# Side-chain substitutions in a minibinder against a DUF2824 family protein

The target was a DUF2824 family protein with the sequence: MQIKLIDNPVKLAEFLNNPANTGNIVDSGDKYYIKPDAVYLGIYEGLMLVGVHEVRNFWYTVVECHAIYTPGFRGEYALQGHRLFCKWLLENSPFTNSITTVPDSTKYGRALIRLLGATRIGHMDDAYLKDGKPAGVTLYQLTRSQYEELLNVNSSNRE

The starting design was an 87-residue minibinder with the sequence: SIMSLEEVYKFFQKGMDKISDIYDEGNVEKVIPFIKKLIDEFKDQLDELEDSEDADSEDTQEKIKYVKNVIAFLKELLKYFEKKAAQ

Backbone model:
């Protein structure tokens, strides 16, 4: 398992527009909106791209983070992939907080984000279209110090 | 008796949906026994896959790998909630 920047926009688009990966987020027939101001990181099993982490500035020192894994790599693998992302983000951003949204259609994401220690801060009705119908999202925050706890770096670095 | 890969994905997804619903009701001690039950159900599926005539096939090995990945995740999630309940 490796994490690195995705510099191939064709591979990125192929991954994010594969319905197996994003069909529970993106309405049928629609494309995943690849944001020009976002950074995209790939999780690789050997040479195979199996996960994507999206990061962009949300507000001043707050980043917005999302992750998409191929279905066969959800679970423990994705949890370990998030630990690699956590290390990358701490090393490459002065962020103080992060936010993410988890669509109602992807409740696996709720279990994962809670296991990372995120705090639920709200729910937004009608935030996406899924199969032509409005769907809601749940909002979570995960602070920089919570990211540091995931790496067990807090106690040794507070000297 | 042996589930397709998509059926295993859906079974995991339904399990996560129920965990999320129980947790949103505000009672962490109700989550713990449900996770334990779900781990046992996936272990039964793993045993069935490993005992199948097709156990050595690429398709069955892919299911075995996925089910093991799910069991490992559920064990981490169980440890997390057990720690929370002890606080």

The site ran from a target loop, Pro71 to Gly75, and the adjoining Glu76 and Tyr77 to a helix spanning Lys107 to Leu115. That helix presented both nonpolar surface (Tyr108, Ala111, Leu112, Leu115) and positive charge (Lys107, Arg110, Arg114). The binder faced the site with helices 1 and 3.

No binding measurements were used here; every structure and effect is a prediction. Each mutant was made from, and compared with, the best design so far, called the reference.

## The edges of the interface

The first mutant combined E76D and K84E in helix 3. Binder Glu76 lay near the like-charged target Glu76, while binder Lys84 had no lasting contact. The pair came out far ahead in the prediction and became the reference. Binder Asp76 remained near target Glu76, Glu84 had no settled partner, and binder Lys65 and Asn69 gained packing against target Tyr77. A more negative binder may have suited the basic target helix, but this mutant could not separate the two substitutions.

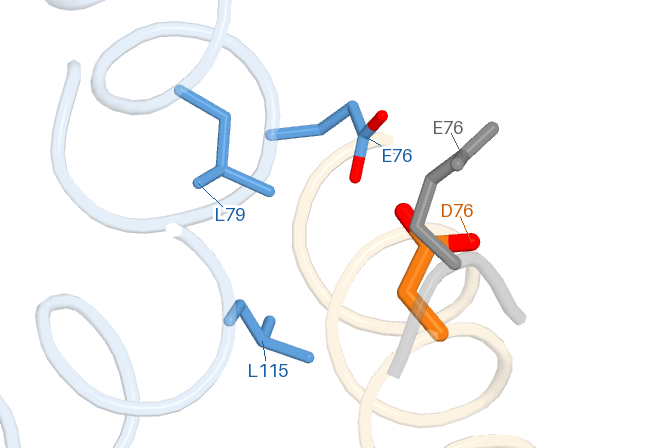
Binder E76D beside target Glu76, Leu79 and Leu115, with the old side chain gray, the new one orange and target residues blue. Each close-up shows one of several predicted models, with close polar atoms joined by dashes; the text goes by what most predictions agree on, which may be fewer bonds.

D17W replaced a helix 1 aspartate that only grazed target Lys107. It was predicted to be strongly deleterious and was not retained. The mutant could not be placed reliably on the target, so contacts offered no explanation. Added bulk or the loss of negative charge near the lysine could have been responsible.

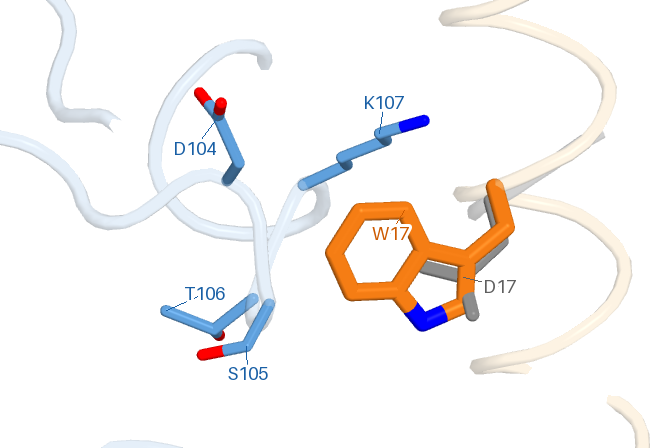
Binder D17W, overlaid on the earlier design's pose, with target Asp104, Ser105, Thr106 and Lys107.

## The target loop around Gly72

Binder Tyr66 rested against target Gly72, and Y66F removed its hydroxyl. The change was predicted to be neutral, leaving the reference in place. Phe66 kept the contact, although binder Asn69 no longer lay against target Gly75. The ring alone appeared sufficient here.

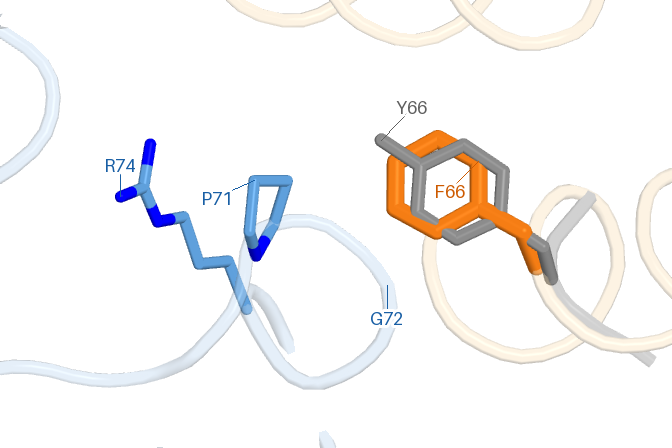
Binder Y66F with target Pro71, Gly72 and Arg74.

N69D altered a binder asparagine that hydrogen-bonded to the backbone of target Arg74, Glu76 and Tyr77 and lay against Gly75 and Tyr77. This mutant was predicted to bind far more weakly and was set aside. Asp69 bonded to the backbone of target Gly75 instead of Arg74. Among other shifts, binder Phe12 gained contact with the loop, and binder Phe73 lost target Tyr108 and Ala111. Asparagine both donates and accepts hydrogen bonds, whereas charged aspartate only accepts them, which probably disturbed the fit.

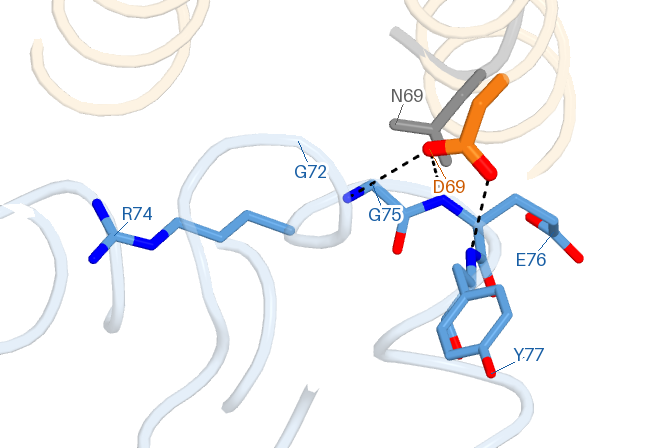
Binder N69D with target Gly72, Arg74, Gly75, Glu76 and Tyr77.

Y9F took the hydroxyl from binder Tyr9, which sat against target Pro71 and Gly72. It was expected to hurt greatly, and tyrosine was kept. No dependable arrangement of the complex emerged. The result suggested a role for this hydroxyl, perhaps a polar interaction with the loop, although the reference at this stage showed none.

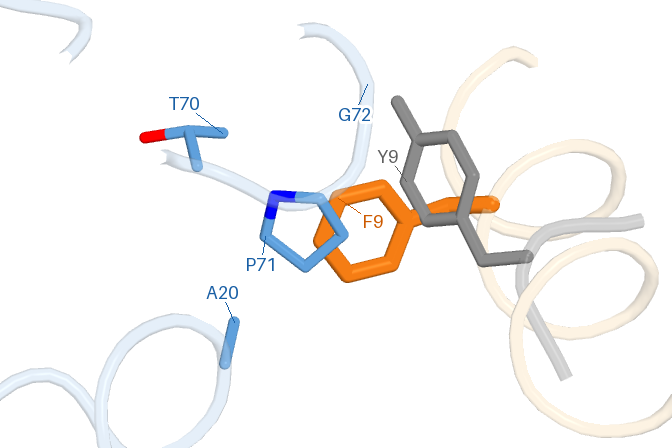
Binder Y9F with target Ala20, Thr70, Pro71 and Gly72.

## The target helix from Lys107 to Leu115

Binder Ser20 touched only target Lys107, and S20F put an aromatic ring in its place. The substitution was predicted to stabilize the complex greatly and entered the reference. Phe20 reached target Lys107, Arg110, Ala111 and Arg114. Binder Met16 also met Lys107, while binder Asp21 lost its salt bridge to that lysine. Lysine and arginine have long aliphatic stems, and covering these and the alanine probably outweighed the lost ion pair.

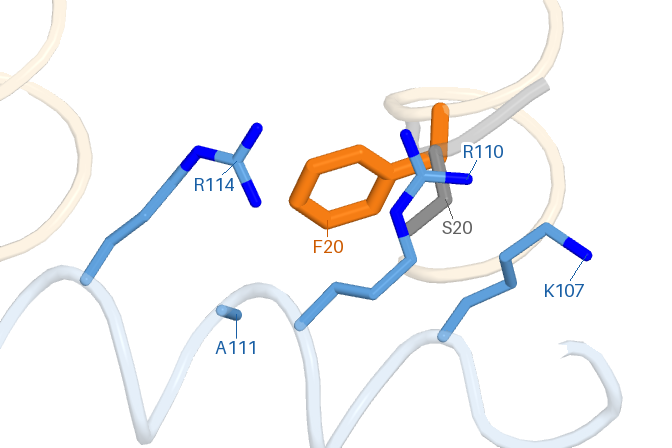
Binder S20F with target Lys107, Arg110, Ala111 and Arg114.

Y80S removed a binder ring that leaned on target Arg114 and Leu115. The mutant was predicted to bind more tightly and became the reference. Ser80 hydrogen-bonded to Arg114 through both backbone and side chain, and binder Phe81 met that arginine as binder Phe20 left it. Farther away, binder Tyr9 gained a hydrogen bond to the target Gly72 backbone, and binder Lys65 formed a salt bridge with target Glu45. Binder Lys65 and Asn69 both gave up packing against target Tyr77. The smaller residue may have let the whole binder settle differently.

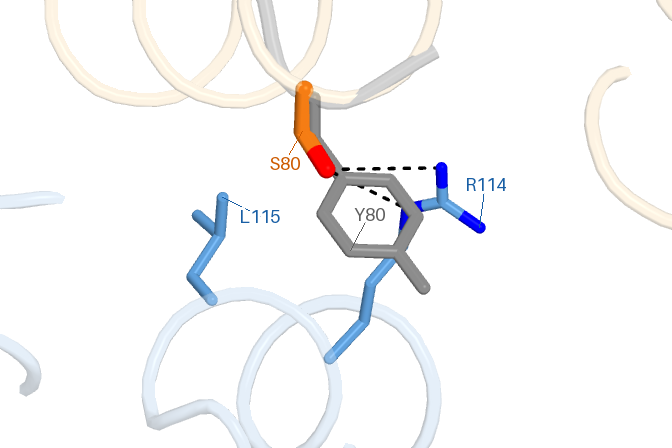
Binder Y80S with target Arg114 and Leu115.

## The central loop contacts and their surroundings

Y23W and N69Q were introduced together. Binder Tyr23 brushed target Arg110 and Arg114, while Asn69 held the backbone of target Arg74, Glu76 and Tyr77. The mutant came out behind in the prediction, and neither substitution was kept. Trp23 only skimmed Arg110, and Gln69 lacked the bond to Tyr77. The binder's Tyr9 hydrogen bond and Lys65 salt bridge also disappeared. Glutamine may have been too long for the loop, but its effect was not isolated.

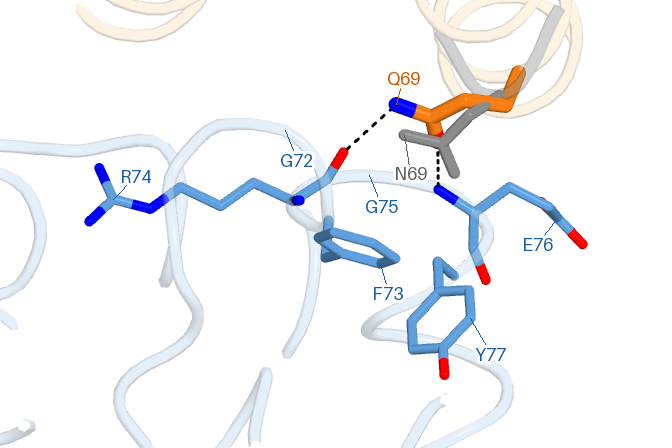
Binder N69Q with target residues Gly72 through Tyr77.

F12M exchanged a binder ring lying against target Tyr108 for a flexible side chain. The prediction placed it level with the reference, which stayed unchanged. Met12 made no persistent contact, and binder Met16 also lost Tyr108, suggesting that this packing contributed little.

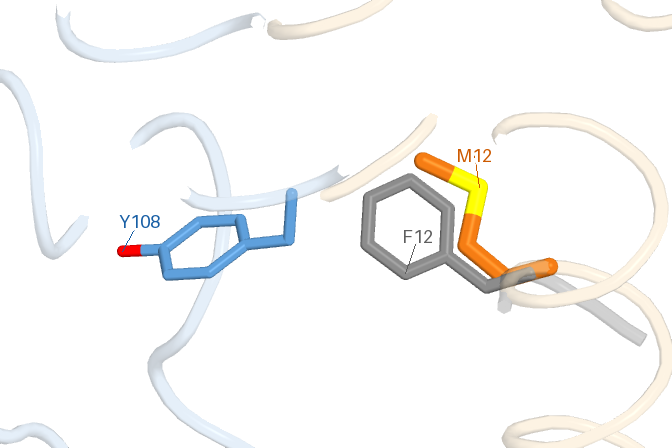
Binder F12M beside target Tyr108.

K65H replaced the binder lysine paired with target Glu45. It was expected neither to help nor to hurt and was not adopted. The salt bridge vanished, but the His65 backbone hydrogen-bonded to target Tyr77, and binder Asn69 regained packing against that tyrosine. Either these contacts compensated or the ion pair was worth little.

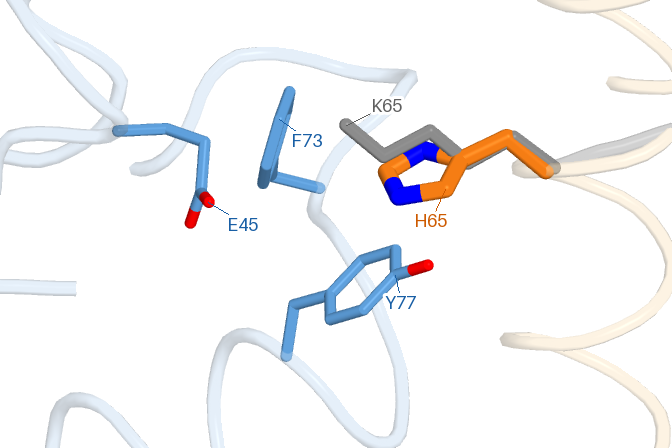
Binder K65H with target Glu45, Phe73 and Tyr77.

N69M put a nonpolar chain in place of the binder amide bonded to the backbone of target Arg74, Glu76 and Tyr77. It was predicted to destabilize the complex, so Asn69 remained. Met69 touched target Phe73, Glu76 and Tyr77 without hydrogen bonding, and binder Phe12 and Phe73 lost target Tyr108. Together with the aspartate and glutamine mutants, this suggested that the loop favored a short, neutral amide.

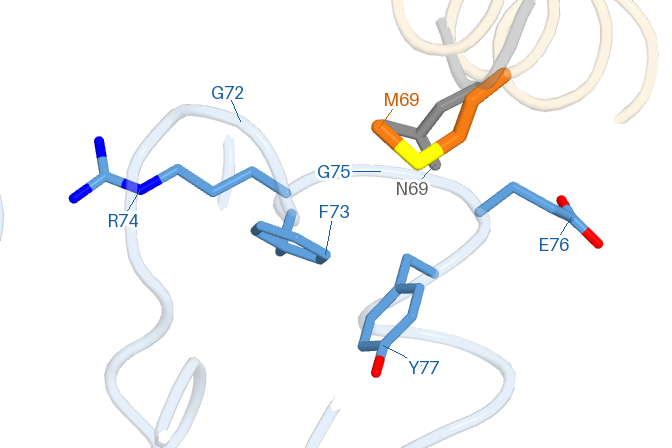
Binder N69M with target residues Gly72 through Tyr77.

## The nonpolar patch and its charged rim

Binder Asp76 lay against target Leu115 and near target Glu76, and D76K reversed its charge. Predicted binding was essentially unchanged, and the reference stood. Lys76 kept the leucine contact and formed a salt bridge with target Glu76, but also approached target Arg83. The new repulsion plausibly offset the new attraction.

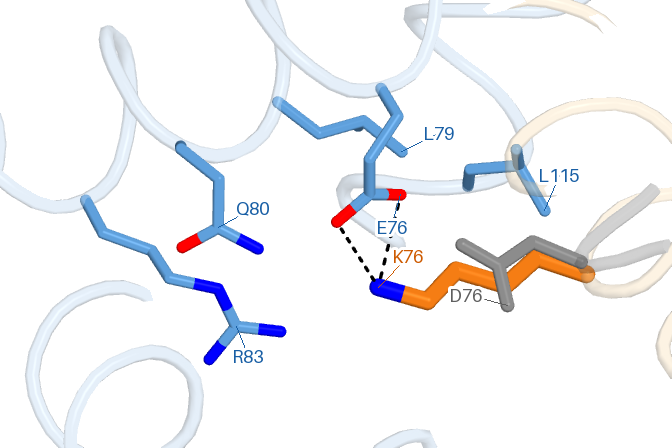
Binder D76K with target Glu76, Leu79, Gln80, Arg83 and Leu115.

F20E substituted an acid for the binder ring covering target Lys107, Arg110 and Ala111. The change was predicted to be deleterious and was dropped. Glu20 touched both basic residues without forming a salt bridge and did not reach Ala111, although binder Asp21 paired with Lys107 again. As with serine, poorer nonpolar coverage was the likely weakness.

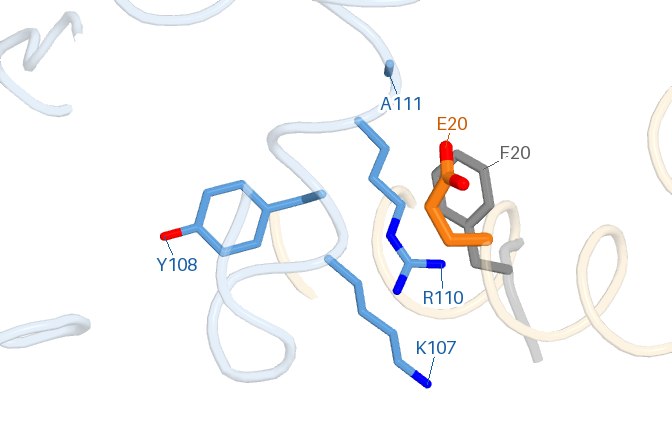
Binder F20E with target Lys107, Tyr108, Arg110 and Ala111.

D24E and D76N changed two binder aspartates, the first paired with target Arg110 and the second beside target Glu76 and Leu115. The combination was expected to hurt and was not carried forward. Glu24 preserved the salt bridge, and Asn76 hydrogen-bonded to target Glu76 while still touching Leu115. These local contacts did not explain the outcome. Binder Tyr9 lost its bond to target Gly72, but neither substitution could be singled out as the cause.

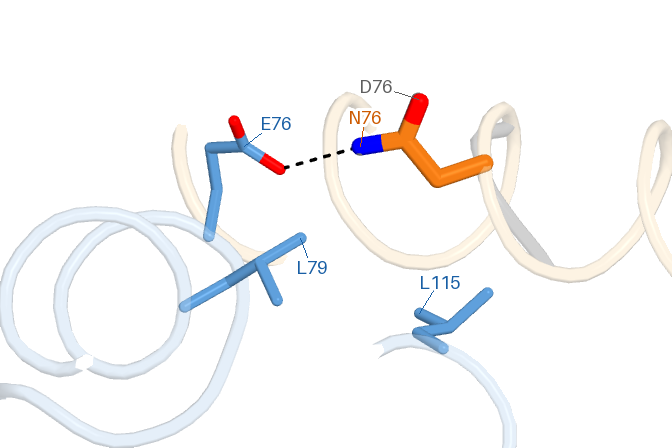
Binder D76N with target Glu76, Leu79 and Leu115.

Y23D was combined with F73M. Binder Tyr23 made glancing contact with target Arg110 and Arg114, whereas binder Phe73 nestled among target Gly75, Glu76, Tyr108, Ala111, Leu112 and Leu115. The mutant came out far behind in the prediction and was discarded. Asp23 scarcely reached Arg114, and Met73 lost target Glu76 and Tyr108. Methionine probably filled the space between loop and helix less well, although Y23D may also have contributed.

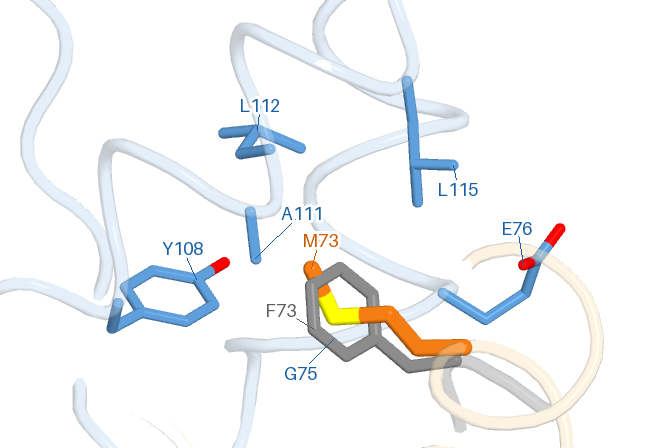
Binder F73M with target Gly75, Glu76, Tyr108, Ala111, Leu112 and Leu115.

E84K restored the starting lysine where binder Glu84 now formed a salt bridge with target Arg114. The reversion was predicted to destabilize the complex severely, and glutamate was retained. Lys84 hardly met the arginine, and the hydrogen bonds from the binder's Ser80 backbone and Tyr9 were lost. Replacing attraction with repulsion was the likely cause. This suggested that K84E had contributed to the first mutant's gain, although the surrounding sequence had since changed.

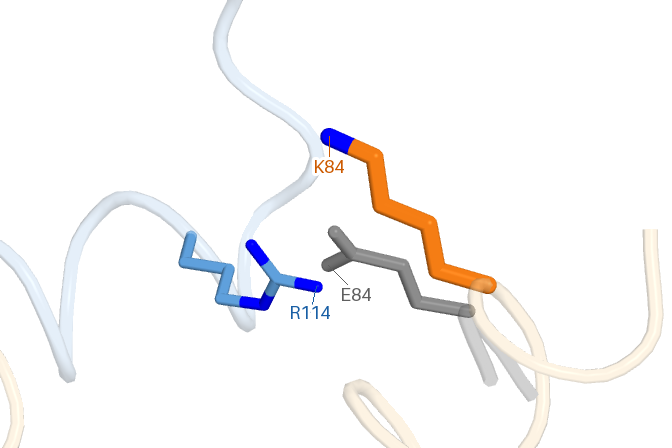
Binder E84K beside target Arg114.

## The interface as a whole

The best design carried S20F, E76D, Y80S and K84E. It came out far ahead of the starting design in the prediction, and its interface was modelled with confidence.

Its sequence was: SIMSLEEVYKFFQKGMDKIFDIYDEGNVEKVIPFIKKLIDEFKDQLDELEDSEDADSEDTQEKIKYVKNVIAFLKDLLKSFEKEAAQ

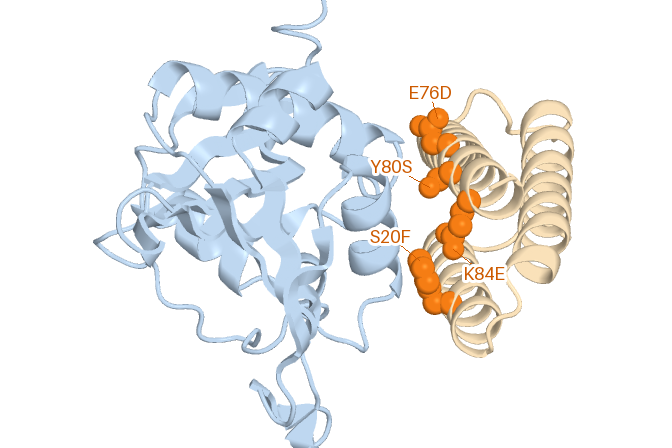
The final complex, with the target pale blue, the binder pale orange and the side chains that differ from the start as orange spheres.

At the target loop, the predictions favored side chains that hydrogen-bonded to the backbone: asparagine at binder position 69 and tyrosine at position 9. Along the target helix they favored nonpolar coverage, with phenylalanine at binder position 20 and probably at 73, although the latter was changed only in a double mutant. Near target Arg114 they preferred a small polar residue at binder position 80 and an acid at 84. Binder Asp24 supplied a further salt bridge, to target Arg110, whose separate value was not tested.

The binder was more tolerant at positions 12, 65, 66 and 76, where the single substitutions tried were predicted to be neutral. The predictions argued against replacing binder Asn69, removing the Tyr9 hydroxyl, or placing tryptophan at 17 or lysine at 84. They also argued against an acid at binder position 20, where a ring lying across the target's basic side chains was favored over an opposite charge.